Researcher: The target is a UspA domain-containing protein from Halobacteria: MSRILVPLAVLEGESVSPGLVRLLEPADVTVLGYHVLPEQTPPDQARVQYGDRATATLETLTATFEAGGGAADYRLAFTHDRDRTIDRVAAETGSQAYVLTGIADSIDRLLVPLTGDVAADRVLAFVADLIDDREIGVTLFLATDAEADGRLLLEEAAETLSSRGIDTESTLVVSEGALGGRTFDALREDAAAHDAVVVGERAPSLQSLLFGDEAERLAAESVGPVLVVRRPDDSSAEGESGSGSESEPKP

The starting design is a 66-residue minibinder: SSSFFGGNPSPALEQNYENVFAAVYFGNKEAAKKRLEEAKRLAEEEPENAEYYRKLEKILREFLAQ

Predicted complex (target, then binder):
């Protein structure tokens, strides 16, 4: 059973679409209600001022996921840095992925862009486990400058999903030896045409390039959810070697 | 169809964006360093687009820190 973190700007009215709720039914869900504060506002003060309203909203959102049949709980964070808070809470909850929410009435096909250094096996395993035995299809995208190697990678990825009974299609774009053309037009078109996108966490930069920052994504009414599959904690802690850094203030 | 720009980008902005996209997609840190320096210069040359170049710089710095 995968655990998935759903960060939501709960004081700004962000909510979940029916398609996302159904997609996450097989998973354990943690709703991370967050509110980003001006630097001069202490988190403890904001929690006193807004905490009851935020908690009431979180209880409603959590109940929505529970009504879908999955296990759900929540966390509340008042923060100066959304992305750092998402990473911290994902690690604390043992979440394998987190969601950048979007609008989807239904999710019937996922786009999975494969990147060169991303551990494709981890992303594919997450997608297969999430879909389970449901009729949700996958489109794999790969761009490559080494056609034979790229075709093999894409065929192996497609076989991984197809062997689990998942309807799988593939898009291969072969670069003609020089980068800088419109190689990724097909990826951007596929992203716009699919209900949701699943990316690896090594590529938070890729998701920003595809979908913009949080404010831009929230303003876009046609952008579906993006699921970001996290790297193992030991990979994400390469610079921390097990030494303690300065602890964050406690609530 | 990308919503990154919110409108029609200048040719230089569009090219820098595409080159950044490729560097990130292929995991090419040497290319990413080059694109970061290009984005810094382009932000000065096209101040009306500086917001977008600074977003690309931020994305590249985060990528390079991994």

How does it sit?

Modeller: Every structure and outcome here is computed, not measured. The binder's first helix lays Y17, F21, V24, Y25 and F26 across a largely hydrophobic target surface that includes A143, F184, L206 and L209. Its third helix adds contacts through K55, I59 and F63. Residues numbered above 100 are always the target's.

Researcher: The first round is E18D with F26I, both in helix 1. E18 forms a salt bridge with target R188, and F26 rests on A143, T144, L179 and F184. Would this improve our hit?

Modeller: No, a predicted setback, so the starting design remains the current lead. No reliable placement emerges. Aspartate may lack the reach, or isoleucine the broad aromatic face.

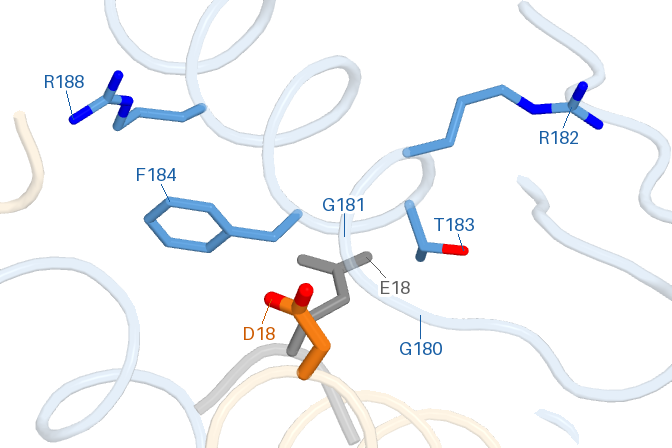
E18D near target F184 and R188, with the old side chain gray, the new one orange and target residues blue. The close-ups each come from a single predicted structure, whose polar contacts are dashed; a bond that most other predictions lack is treated as absent in the text.

Researcher: Binder S3, in the opening loop, has no steady contact. Y25 hydrogen-bonds to the target backbone at L114 and A143. Does S3E with Y25A help, or is it a liability?

Modeller: It's a major predicted liability, with no clear docking. Alanine removes both ring and hydroxyl, the likelier cause, though S3E could contribute.

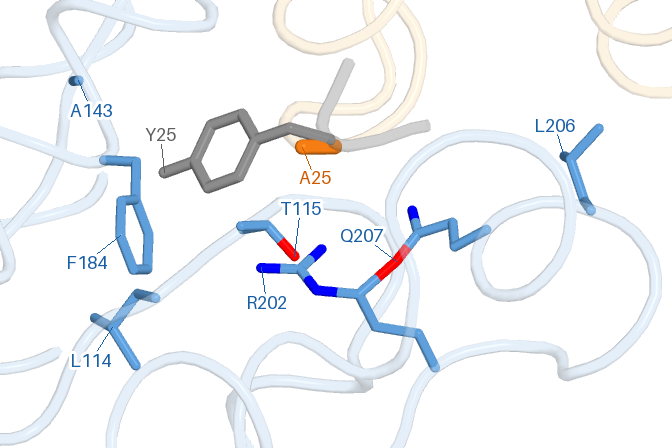
Y25A beside target L114, T115, A143 and F184.

Researcher: Loop residue F4 touches target L209, and K55 forms a salt bridge with target E216. Does the F4I, K55Y variant lose affinity?

Modeller: Yes, predicted affinity falls sharply, and the binder's position becomes uncertain. Tyrosine cannot keep the charge pair, and isoleucine may cover L209 less well.

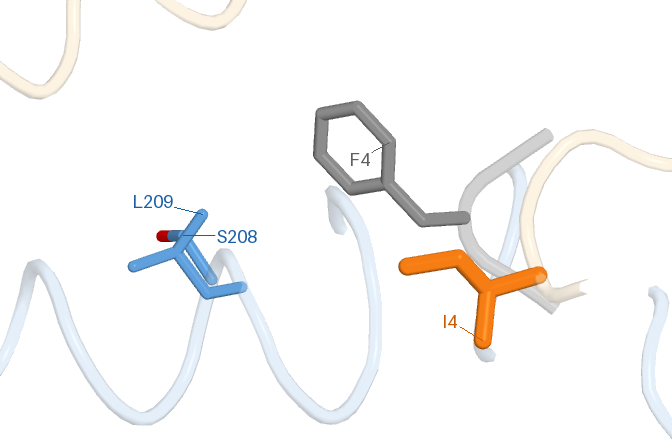
F4I by target S208 and L209, overlaid on the earlier pose.

Researcher: Next come Q15E in helix 1, N28D in the following loop and A31E in helix 2. None of the old residues steadily touches the target. Is binding worse or better?

Modeller: Better, as modelled, and this becomes the current lead. The new residues have no steady contacts either, but the backbone of binder V24 gains a hydrogen bond to target R202, which F63 now also touches. The effect seems indirect, and the contacts don't reveal which swap is responsible.

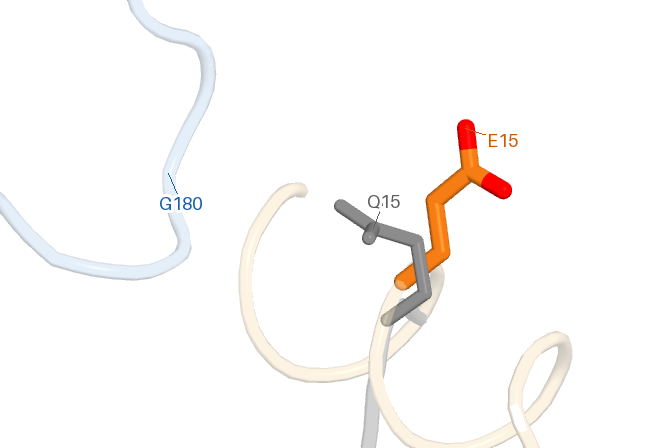
Q15E with target G180.

Researcher: Binder E18 pairs with target R188 but lies near the like-charged D185. V24 sits against target S205, L206 and L209. How do E18R and V24I alter recognition?

Modeller: Predicted recognition worsens greatly, leaving no dependable pose. Isoleucine might crowd a snug site, or arginine might be repelled by R188. This round cannot separate the two.

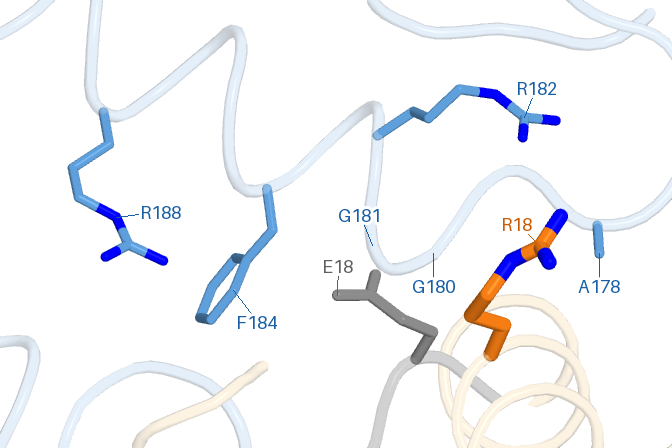
E18R near target G181, F184 and R188.

Researcher: Now E18R comes with F5E, at a loop position without steady contact. Would this variant improve on the current lead?

Modeller: Yes, a predicted improvement, and both swaps carry forward. The pose shifts, and R18 lies against target F184 and forms a salt bridge with D185. The backbones of binder F4 and E5 hydrogen-bond to target R217, while E14 reaches L218 and Y17 reaches F184. In exchange, V24 leaves S205, and Y25 leaves F141 and F184. Turning repulsion at D185 into attraction plausibly helps, though F5E may share the credit. Since arginine can work here, V24I looks more suspect in the previous round.

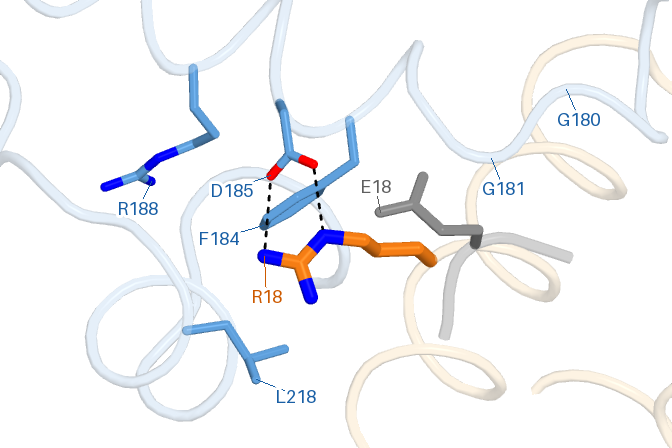
E18R among target F184, D185, R188 and L218.

Researcher: Loop residue P9 touches target L218, while E15 has no steady partner. Does P9F with the reversion E15Q improve binding, or is it a liability?

Modeller: It improves predicted binding and becomes the current lead. F9 spreads over target E214, R217 and L218, and R18 now meets L218 too. Q15 makes no lasting contact, so the likelier contributor is the ring, which can cover both leucine and the carbon stems of charged side chains.

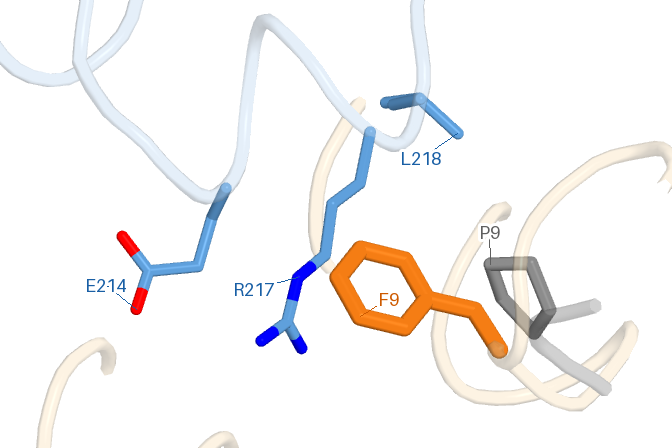
P9F beside target E214, R217 and L218.

Researcher: In this lead, F26 lies against target A143, T144 and G177, and E31 against A178. Does F26H with E31K cost affinity?

Modeller: Yes, a large loss is expected, and the binder finds no convincing position. Histidine may be too polar for that patch, or the charge reversal at 31 may be unfavorable.

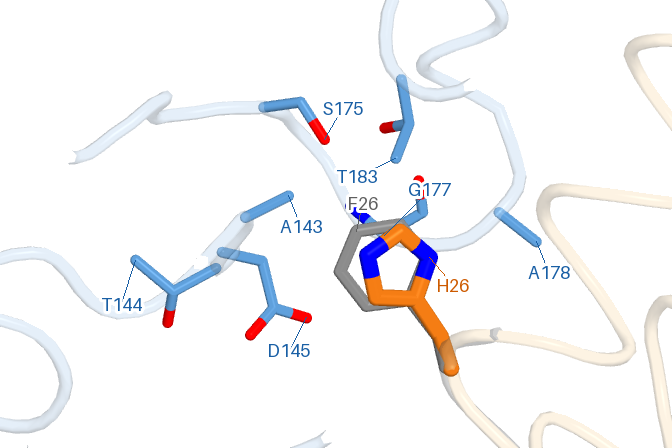
F26H near target A143, T144 and G177, overlaid on the earlier pose.

Researcher: Loop residue N8 grazes target R217, and F63 in helix 3 leans on target P204. Is binding worse or better with N8S and F63D?

Modeller: Much worse in the prediction, with the placement unresolved. Aromatic rings sit well against proline, and a charged aspartate is probably a poor substitute, although N8S isn't cleared.

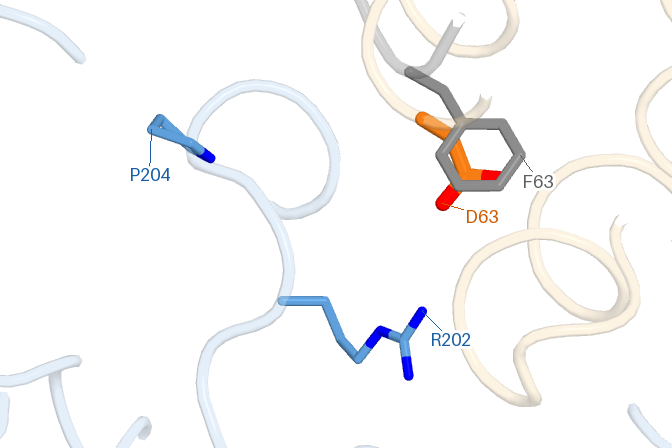
F63D beside target R202 and P204.

Researcher: Binder A23 brushes target A178, V24 nestles among P204, L206 and L209, and the terminal Q66 hydrogen-bonds to the backbone of A203. How do A23V, V24D and Q66Y alter recognition?

Modeller: Modelled recognition deteriorates severely, and no trustworthy arrangement appears. Burying aspartate among hydrophobic residues is a likely penalty, but the other swaps could add to it.

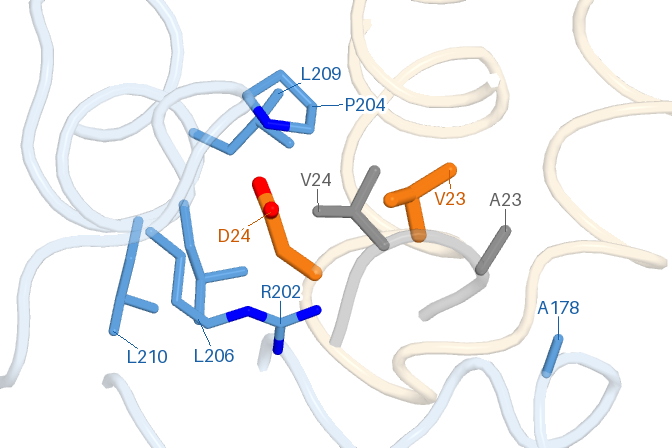
V24D and A23V near target A178, P204, L206 and L209, overlaid on the earlier pose.

Researcher: Binder A22 touches target A178, and V24 occupies that same hydrophobic site. Would A22F with V24I give us a better hit?

Modeller: No, a large predicted setback. The binder adopts a different pose, with F22 on target F184 and L187 and I24 on L210. The added bulk may not fit the earlier arrangement. Both variants containing V24I fare badly, though neither isolates it.

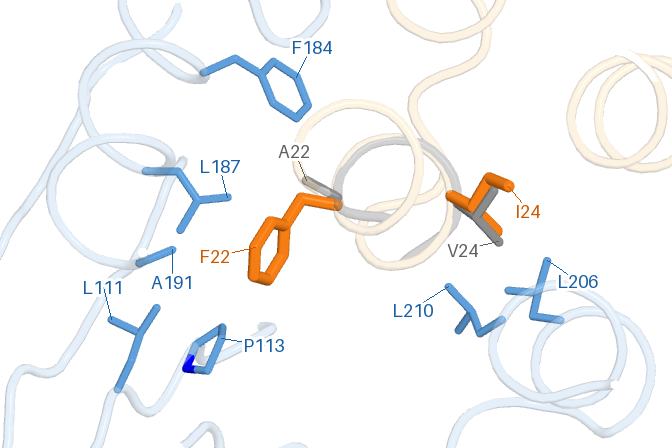
V24I and A22F near target F184, L187 and L210, with the old binder overlaid on the new pose.

Researcher: Y17 contacts target F184, L209, E214 and L218, and hydrogen-bonds to the L209 backbone. R18 pairs with D185. Y52, in helix 3, touches E214 and hydrogen-bonds to R217. Are Y17M, R18N and Y52H a help or a liability?

Modeller: A serious liability, as computed, with no well-defined complex. Methionine lacks the hydroxyl, asparagine the charge and histidine the reach, so any of them could matter.

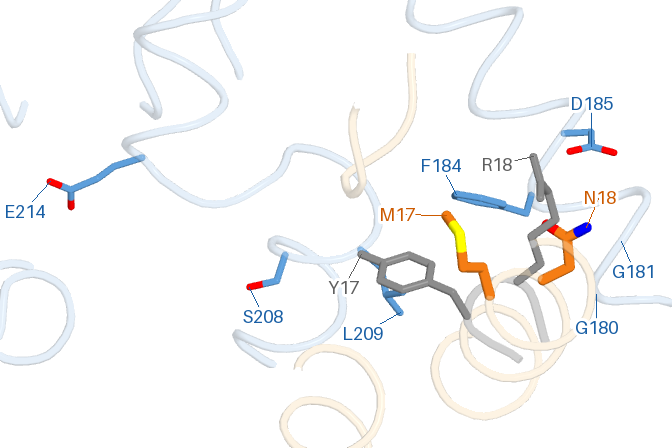
R18N and Y17M near target F184, D185, L209 and E214.

Researcher: R18M and F26D change the partner of target D185 and the ring over A143 and T144. Is affinity lost?

Modeller: Yes, predicted affinity drops steeply, and the docking is uncertain. Methionine keeps a long side chain but cannot form the salt bridge, while aspartate probably suits the ring's site poorly.

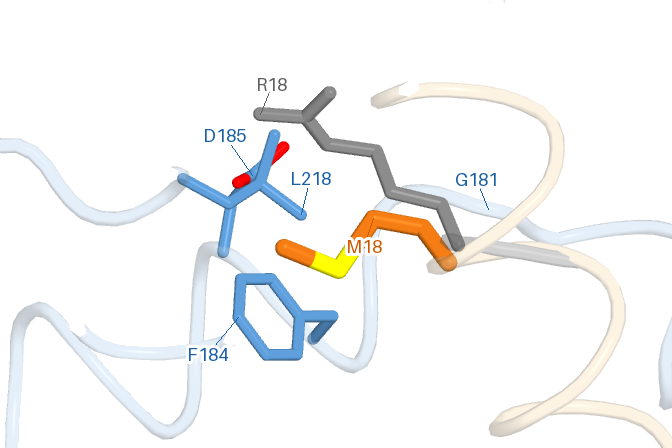
R18M near target F184, D185 and L218, overlaid on the earlier pose.

Researcher: Y25 still bonds to the target backbone and now contacts T115, A143, T183, L187 and L206. F26 also touches A143, while R35 in helix 2 has no steady partner. Is binding worse or better with Y25A, F26W and R35K?

Modeller: Far worse, by prediction, with no settled pose. Y25A again accompanies a large loss, suggesting the tyrosine is an anchor, though tryptophan could also be too large at 26.

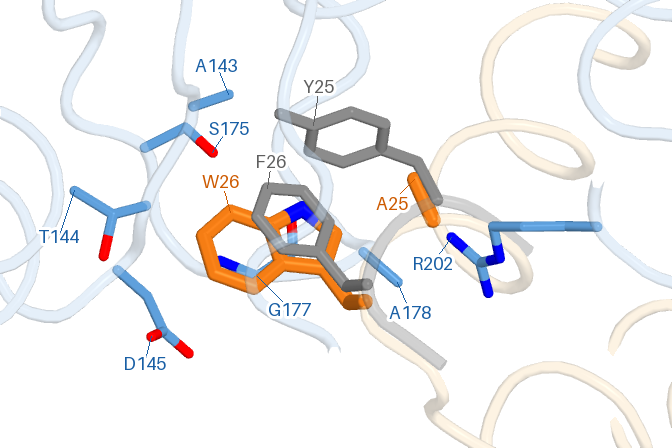
F26W and Y25A near target A143, T144 and R202, overlaid on the earlier pose.

Researcher: Y17G and A23L replace the tyrosine bonded to target L209 and the alanine skimming A178. What happens to recognition?

Modeller: It is predicted to worsen greatly, and the binder cannot be placed reliably. Glycine removes the side chain and may loosen helix 1, while leucine may crowd its neighbors.

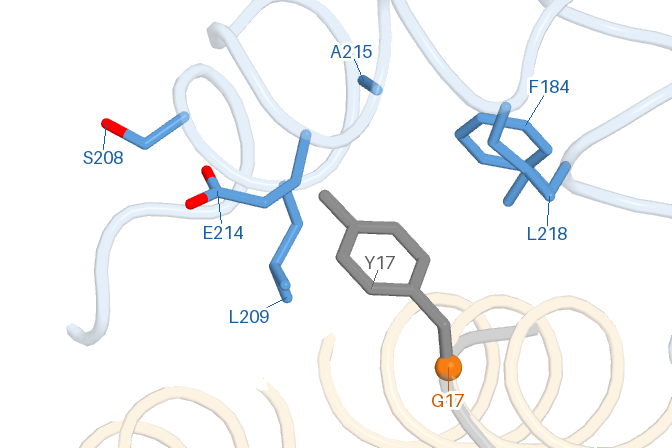
Y17G near target F184, L209 and L218, overlaid on the earlier pose.

Researcher: That same tyrosine changes in Y17F, alongside G27F and D28E in the loop after helix 1. G27 just reaches target R202, and D28 rests on A178. Would this improve on the current lead?

Modeller: No, the prediction is a major setback, without a clear binding mode. Phenylalanine cannot make the hydroxyl's bond to L209, but replacing glycine may also strain the turn, so the hydroxyl alone can't be blamed.

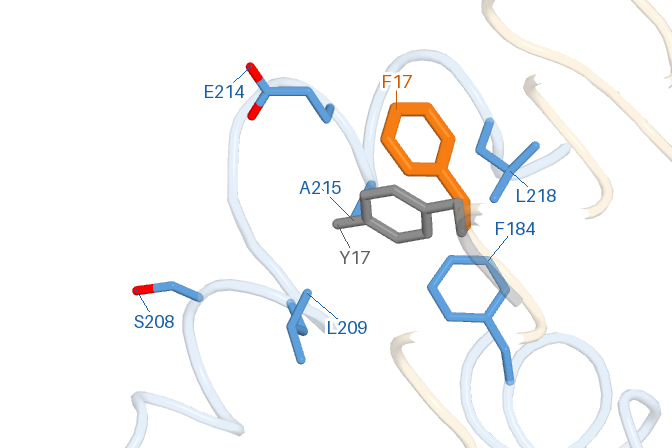
Y17F near target F184, L209 and E214, overlaid on the earlier pose.

Researcher: Y25 lies against target L187 and L206, and K55 now forms its salt bridge with E214. Does Y25E with K55Y help or hurt?

Modeller: It hurts predicted binding badly, leaving the pose in doubt. Glutamate would put charge in a mostly nonpolar site, and K55Y again removes a charge pair. Either could explain it.

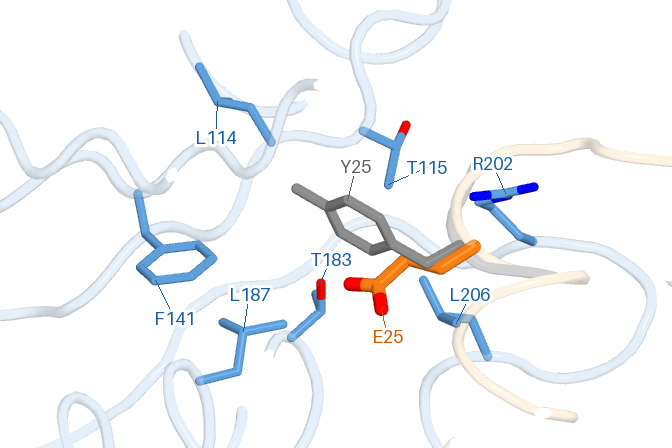
Y25E near target L114, L187 and L206, overlaid on the earlier pose.

Researcher: F21 is surrounded by target T183, F184, L187, L206, L209 and L210, and Y25 bonds to the backbone of L114 and A143. Does the F21N, Y25F variant lose affinity?

Modeller: Yes, a great deal is predicted to go, and no firm placement remains. Asparagine probably leaves the hydrophobic center underfilled, while phenylalanine gives up the hydroxyl's hydrogen bonds.

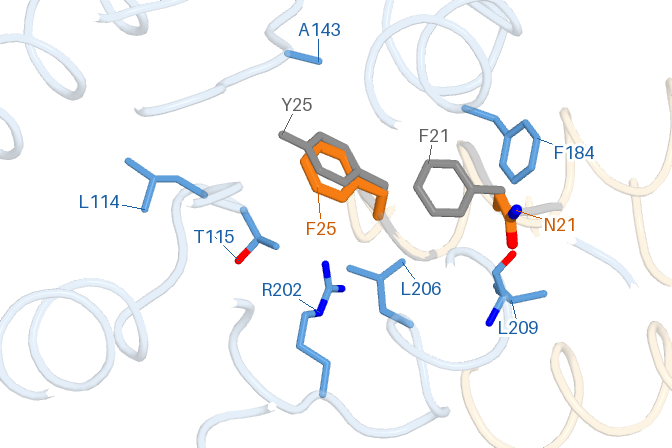
Y25F and F21N near target L114, A143, F184 and L206, overlaid on the earlier pose.

Researcher: Which design is best overall?

Modeller: The lead from the P9F round: SSSFEGGNFSPALEQNYRNVFAAVYFGDKEEAKKRLEEAKRLAEEEPENAEYYRKLEKILREFLAQ

It carries F5E, P9F, E18R, N28D and A31E, with Q15 restored. Its predicted binding is far better than the starting design's, and its modelled interface is well defined.

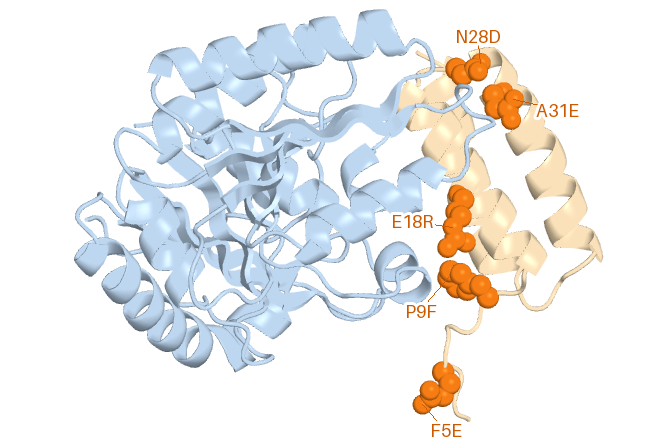
The final complex, with the target pale blue, the binder pale orange and side chains that differ from the start as orange spheres.

Researcher: What does this target want from a binder?

Modeller: The predictions favor an aromatic face on helix 1. F21 fills the hydrophobic center around target F184, L206 and L209, with a compact valine at 24 and phenylalanine at 26 over A143 and T144. Tyrosines at 17 and 25 combine ring contacts with hydrogen bonds to the target backbone.

Around that core, they favor arginine at 18 facing target D185, an aromatic ring at 9 by L218, lysine at 55 facing E214, tyrosine at 52 near R217 and phenylalanine at 63 on P204. Acidic residues at 5, 28 and 31 accompany gains, for less clear reasons.

They disfavor shrinking the core aromatics or making them more polar, putting acids on hydrophobic patches, adding bulk at 22 to 24 or at 27, and giving up the positive charges at 18 and 55. Because every round combines swaps, each preference remains an inference.